# Designing a minibinder against TonB

Target, the energy transducer TonB from Bacteroidota: MGLEAFYKYIGANYKIPEEVTKNKLKGRVFASFIVEKDGSLSNIKILRDMGYGTGEEAVRVLKESPKWKPGKINGKPVRTMYSLPISIKSE

Starting design, an 89-residue minibinder: GNLDKLLDKIFGEDFDFAEFLELMLKDKRNHDSKEVKKFAKRFEALLKEKGLKLKDFKSYKDYRAFVKSLSEEDKILFRIYGNFGENIQ

Co-folded model of the target and the binder:
Amino acid sequence: MGLEAFYKYIGANYKIPEEVTKNKLKGRVFASFIVEKDGSLSNIKILRDMGYGTGEEAVRVLKESPKWKPGKINGKPVRTMYSLPISIKSE
Amino acid sequence: GNLDKLLDKIFGEDFDFAEFLELMLKDKRNHDSKEVKKFAKRFEALLKEKGLKLKDFKSYKDYRAFVKSLSEEDKILFRIYGNFGENIQ
Repeated sequence: MGLEAFYKYIGANYKIPEEVTKNKLKGRVFASFIVEKDGSLSNIKILRDMGYGTGEEAVRVLKESPKWKPGKINGKPVRTMYSLPISIKSE
Repeated sequence: GNLDKLLDKIFGEDFDFAEFLELMLKDKRNHDSKEVKKFAKRFEALLKEKGLKLKDFKSYKDYRAFVKSLSEEDKILFRIYGNFGENIQ
């Protein structure tokens, strides 16, 4: 799974916490993780969230993520580290 | 390509990219991995060498231009540890 597929997956699977929706909040969750050589995710961290369980939901969705395409150097898979925002809009 | 359009959308004008970089760098500086911490220190050294501060990166395009300006060895390092969704060759 690459970046475009990831954001499509988030759109389909991220459950916006009720307090965010009820209070019409907008914001971002910043996540960091390692893509392992086999495409699995590890070392998932939330660098910033909005509270209300927004970070915890990001961790759940990342743990359940389909495998990513591993990074490669000279054709060999390597561990890579991603830092990505998740935008939350309560409309 | 389509990846570039996606990155521009994710890191568009209403996104505080400098704040995002600051959080990313702080995390990597405090990381358990020696290699990740070494990357953070290298990034800081390059900023100092070039007279840049994180606040000077107003968009993903500024960061991409900075990485393109680096030596090939440093480019590889940033694609491994400073990756925002770009594939590594």

The site on TonB combines helix residues L3, E4 and Y7 with a strand surface that includes F30, the basic R28, K45 and R48, and the stretch from T80 to P85. Loop residues such as I73 also contribute. Below, target residues are marked as TonB's, and all others belong to the binder.

All structures and binding effects here come from calculation, with no measurement behind them. Each variant is compared with the working design, the best one so far, which is initially the starting design.

## I10->A + I76->E + G85->P

What happens when helix 1, helix 5 and the final loop change together?

Prediction: The variant ranks lower and is set aside. I10 lies against TonB L3, Y7 and P85, whereas the smaller alanine reaches only TonB Y7. E76 leans on TonB I73, and P85 loses glycine's faint contacts. Reduced hydrophobic coverage is a plausible cause, though no substitution is tested alone.

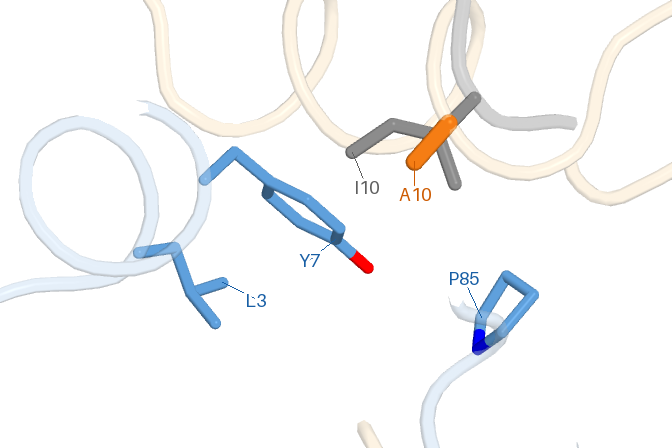
I10->A beside TonB L3, Y7 and P85, with the old side chain gray, the new one orange and target residues blue. Here and below, any dashes link polar atoms that lie close in one sampled model; a bond that most other predictions lack is treated as absent in the text.

## L3->I

Does the branching of this helix 1 side chain matter?

Prediction: The ranking hardly moves, so leucine stays. Isoleucine only grazes TonB L3, where leucine sits firmly, while H31 gains a hydrogen bond to TonB N43. Either these changes offset each other or neither counts for much.

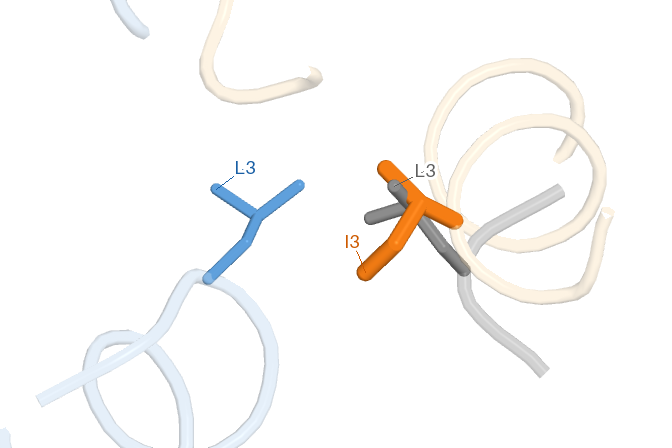
L3->I beside TonB L3.

## I88->F

What does an aromatic ring near the C-terminus do?

Prediction: The calculation has no real preference, and I88 remains. Neither side chain holds a lasting contact with TonB. The bond from H31 to TonB N43 appears again, without evident benefit.

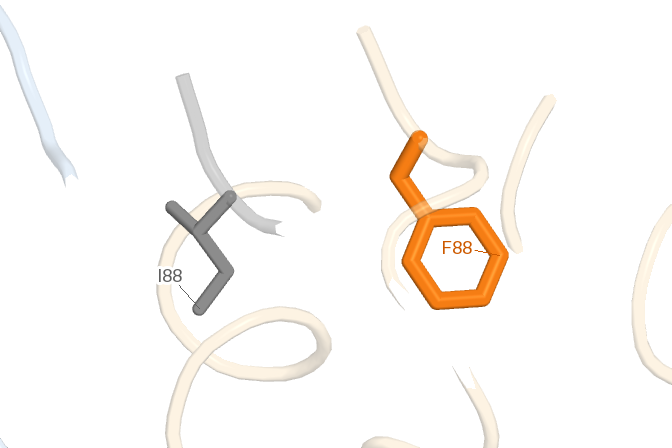
I88->F, with the old binder laid onto the new pose and no target residue near enough to draw.

## L7->F

How does phenylalanine compare with leucine in helix 1?

Prediction: The two rank about equally, and leucine is retained. Both rest on TonB L3, and the larger ring finds no additional partner.

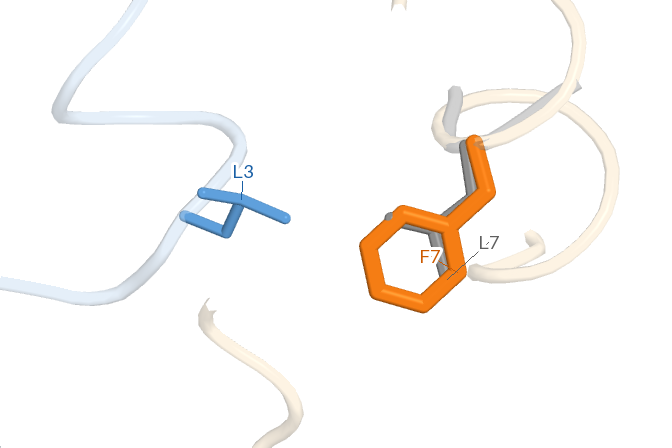
L7->F beside TonB L3.

## F15->V + E19->T + D27->Q

What follows from shrinking a loop residue and neutralizing acids in helix 2?

Prediction: A weaker binder is expected, and the variant is dropped. F15 covers TonB R28, F30 and P85, but valine retains only TonB R28. The salt bridges from E19 to TonB R48 and from D27 to TonB K45 also vanish. Lost packing and lost charge pairing could each contribute.

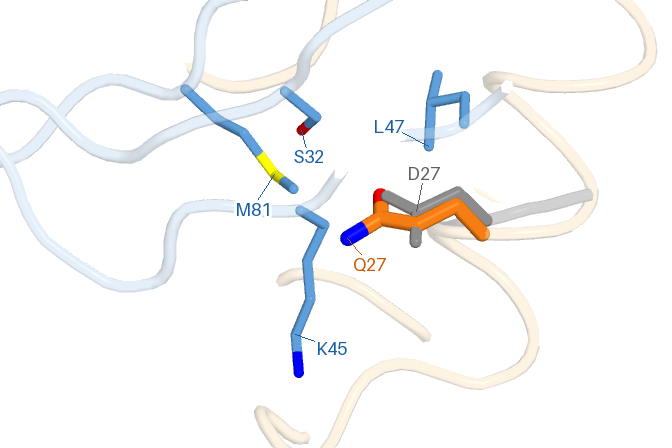
D27->Q among TonB S32, K45, L47 and M81.

## N83->P

How does the final loop respond to a proline here?

Prediction: The variant is more likely to bind, by the model, and becomes the working design. Proline keeps the backbone hydrogen bond to TonB S83 and packs against that residue instead of TonB Y82. Nearby, F84 meets TonB L84, E86 meets TonB G71, and G85 forms a backbone hydrogen bond with TonB M81. Proline restricts backbone rotation, so it probably holds the loop in a shape that suits the target's strand.

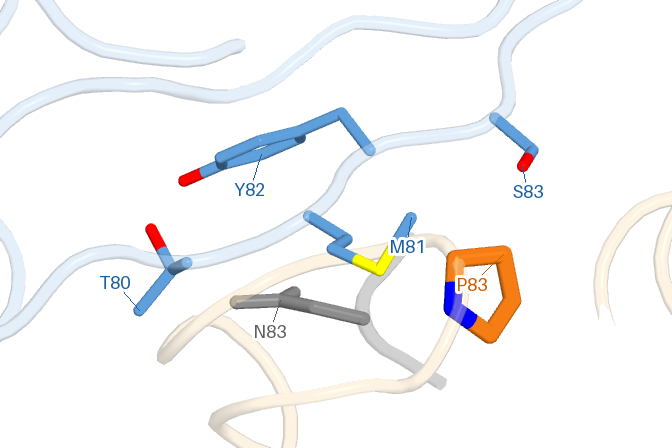
N83->P beside TonB T80, M81, Y82 and S83.

## E19->R + F20->S + N87->I

What if helix 2 swaps a charge and loses a ring while the tail turns more hydrophobic?

Prediction: The calculation strongly disfavors this variant, and it is discarded. Before, E19 pairs with TonB R48, F20 lies on TonB F30 and S83, and N87 hydrogen-bonds to TonB Y82. Afterward, the model cannot place the binder reliably, so the new contacts are unknown. Charge repulsion and a hydrophobic gap are reasonable guesses.

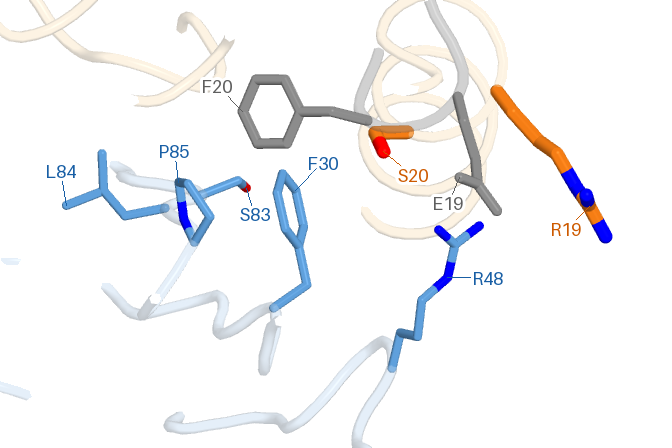
F20->S + E19->R near TonB F30, R48, S83, L84 and P85.

## F11->Y + D14->N + L23->A

How do two conservative loop substitutions fare with a shorter side chain in helix 2?

Prediction: They rank lower and are not kept. Tyrosine preserves the contact with TonB P85, but N14 loses the hydrogen bond that D14 makes with TonB R28. L23 spans TonB F30 and R48, while alanine reaches only the former. Either loss around these arginines may be responsible.

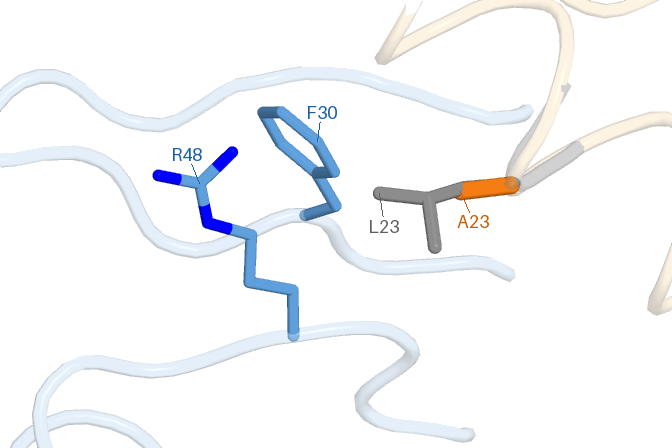
L23->A beside TonB F30 and R48.

## F20->W + P83->Y + F84->V

What comes of resizing side chains in helix 2 and the final loop?

Prediction: A much weaker binder is expected, so the working design stands. Tryptophan keeps the partners of F20, but the loop shifts. Y83 touches TonB S83 and L84 without proline's backbone hydrogen bond, and V84 leaves TonB L84. G85 and E86 lose their hydrogen bonds to the target too, making the loop the likelier source of trouble.

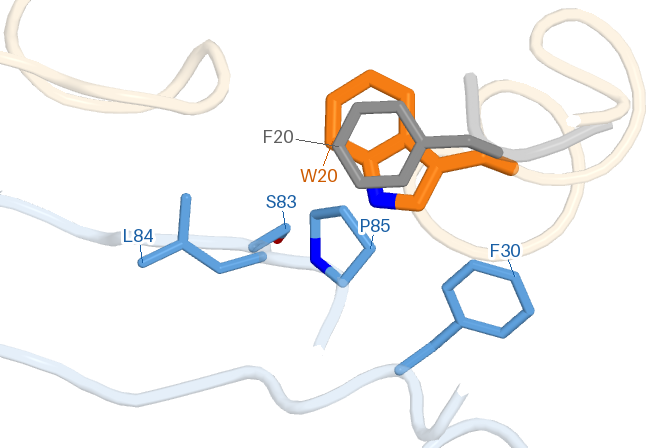
F20->W beside TonB F30, S83, L84 and P85.

## K5->E

Does reversing a charge in helix 1 matter?

Prediction: The ranking is essentially unchanged, and K5 stays. Neither residue engages TonB consistently, which probably explains the indifference.

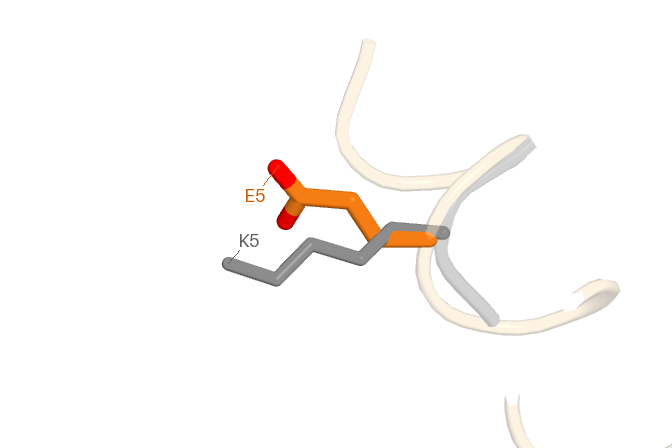
K5->E, with no target residue close enough to show.

## L7->F + I76->Q + P83->N

What happens when asparagine returns to the loop alongside two helix substitutions?

Prediction: By the model, binding becomes less likely, and the variant is left behind. F7 and Q76 keep their predecessors' partners, TonB L3 and I73. N83 still hydrogen-bonds to TonB S83, but the contacts that F84, G85 and E86 gained with proline disappear. This points to position 83, although Q76 may contribute.

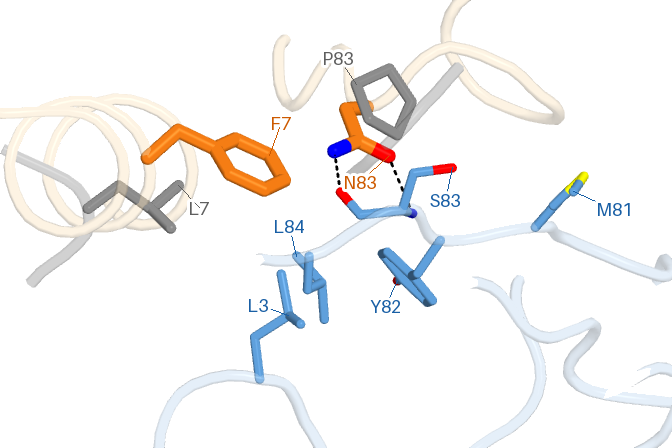
P83->N + L7->F near TonB L3, M81, Y82, S83 and L84.

## K28->R

Are lysine and arginine interchangeable in helix 2?

Prediction: Arginine is favored by the calculation and joins P83 in the working design. Lysine merely brushes TonB M81 and S83. Arginine lies against TonB M81 and hydrogen-bonds to TonB S32 and S83. As the charge is the same, the gain likely comes from the reach and extra donors of its guanidinium group.

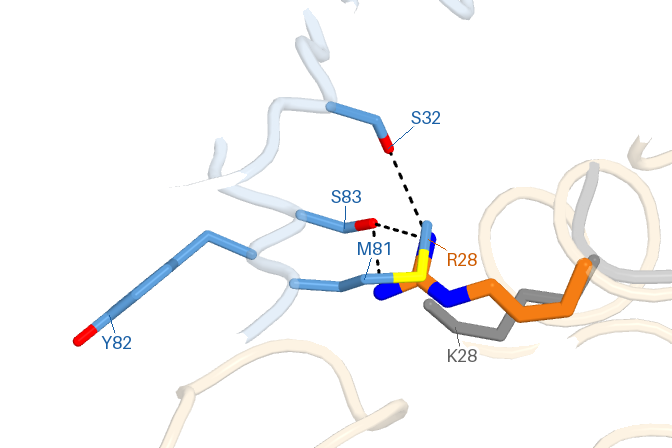
K28->R among TonB S32, M81, Y82 and S83.

## D27->Q + R28->K + H31->N

What does reworking the end of helix 2 and the next loop do?

Prediction: This variant ranks lower and is not adopted. Q27 gains a hydrogen bond to TonB S32 but gives up the salt bridge to TonB K45. K28 loses arginine's bonds to the target's serines, and N31 loses histidine's bond to TonB N43. The preceding variant suggests that lysine explains at least part of the drop.

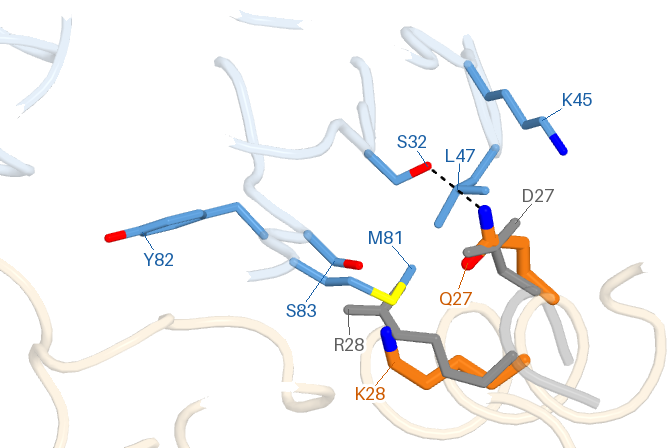
D27->Q + R28->K among TonB S32, K45, L47, M81, Y82 and S83.

## L3->I + H31->Q + P83->D

How does an acid in the final loop fare with two milder substitutions?

Prediction: The combination is disfavored by the calculation, leaving the working design unchanged. I3 still meets TonB L3, and Q31 preserves the bond to TonB N43. D83, however, shifts to TonB Y82, and the loop's backbone hydrogen bonds to TonB S83 and M81 are lost. Removing proline again seems to loosen this segment.

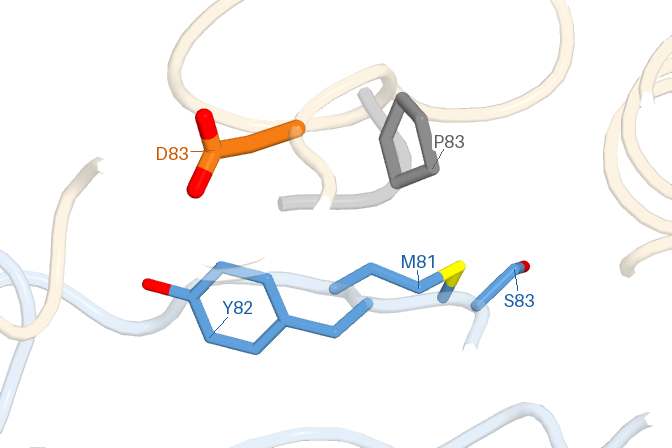
P83->D beside TonB M81, Y82 and S83.

## F11->L + D27->I + R79->A

What if a loop ring and two charged helix residues become aliphatic?

Prediction: The variant is far less likely to bind, by the model, and is rejected. L11 stays on TonB P85, and position 79 is marginal to the interface either way. I27 keeps TonB L47 but cannot pair with TonB K45. R28 also loses its bond to TonB S32, and I10 leaves TonB P85. These losses may matter, but new contacts form too, including a salt bridge from D14 to TonB R28, so the size of the drop is not fully explained.

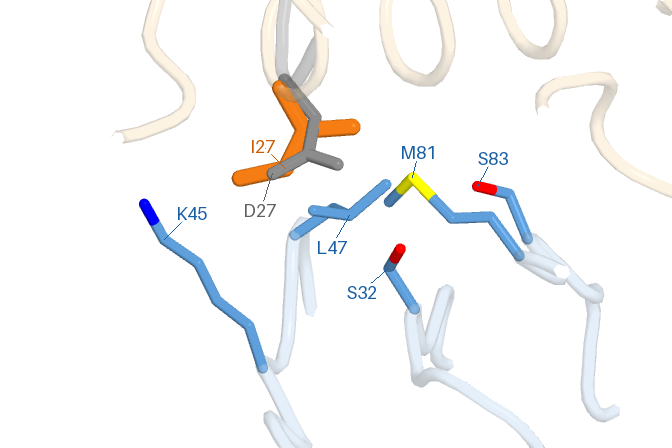
D27->I among TonB S32, K45, L47, M81 and S83.

## L7->F + G12->P + E86->P

What do two loop prolines do together with phenylalanine in helix 1?

Prediction: The variant is expected to be a stronger binder and becomes the working design. P86 trades glutamate's contacts with TonB G71 and K72 for packing against TonB T80 and Y82. F7 sits more firmly on TonB L3 as the binder's own L3 withdraws, and P12 only skims TonB R28. Stiffer loops may help, since L7->F alone was neutral earlier, but neither proline is tested separately.

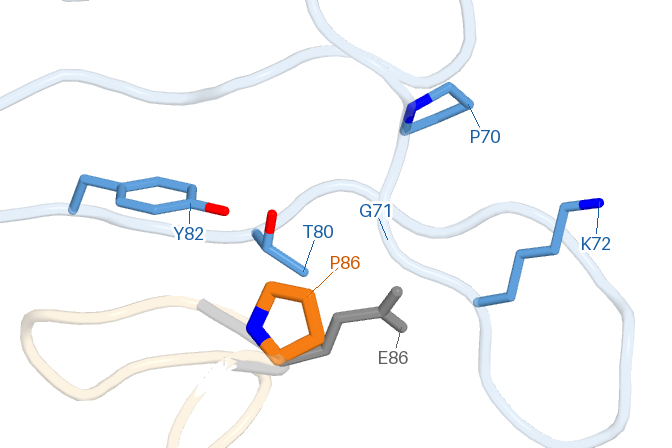
E86->P near TonB P70, G71, K72, T80 and Y82.

## The final design

The best design carries L7->F + G12->P + K28->R + N83->P + E86->P. It ranks far above the start, with a confidently predicted interface.

Final sequence: GNLDKLFDKIFPEDFDFAEFLELMLKDRRNHDSKEVKKFAKRFEALLKEKGLKLKDFKSYKDYRAFVKSLSEEDKILFRIYGPFGPNIQ

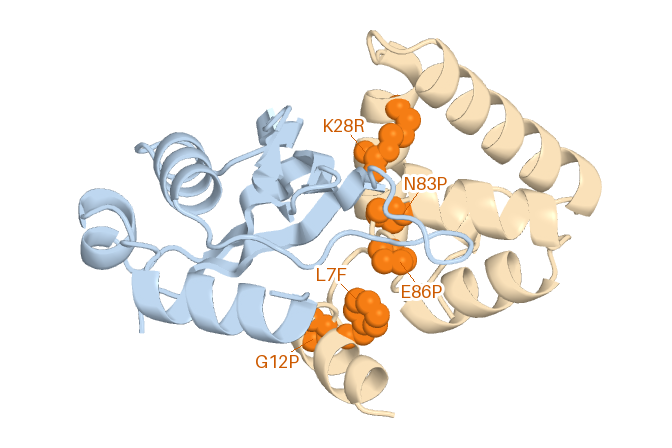
The final complex, with TonB pale blue, the binder pale orange and side chains that differ from the start as orange spheres.

## What TonB wants from a binder

The predictions favor a constrained loop along TonB T80 to S83, with backbone hydrogen bonds from I80, P83 and G85. They also favor arginine at position 28, bridging TonB S32 and S83. P83 and R28 have the clearest support, since each helps on its own.

The modelled interface also relies on sizeable hydrophobic side chains: L6, F7 and I10 on the target's helix, and F11, F15, F20 and L23 around TonB F30 and P85. The acids E19 and D27 complement TonB R48 and K45.

The calculations argue against replacing P83, removing those acids, or shrinking I10, F15, F20 or L23, although the evidence on the acids and hydrophobic residues comes only from combined substitutions. The substitutions tried at positions 5 and 88, which lack lasting target contacts, make little predicted difference.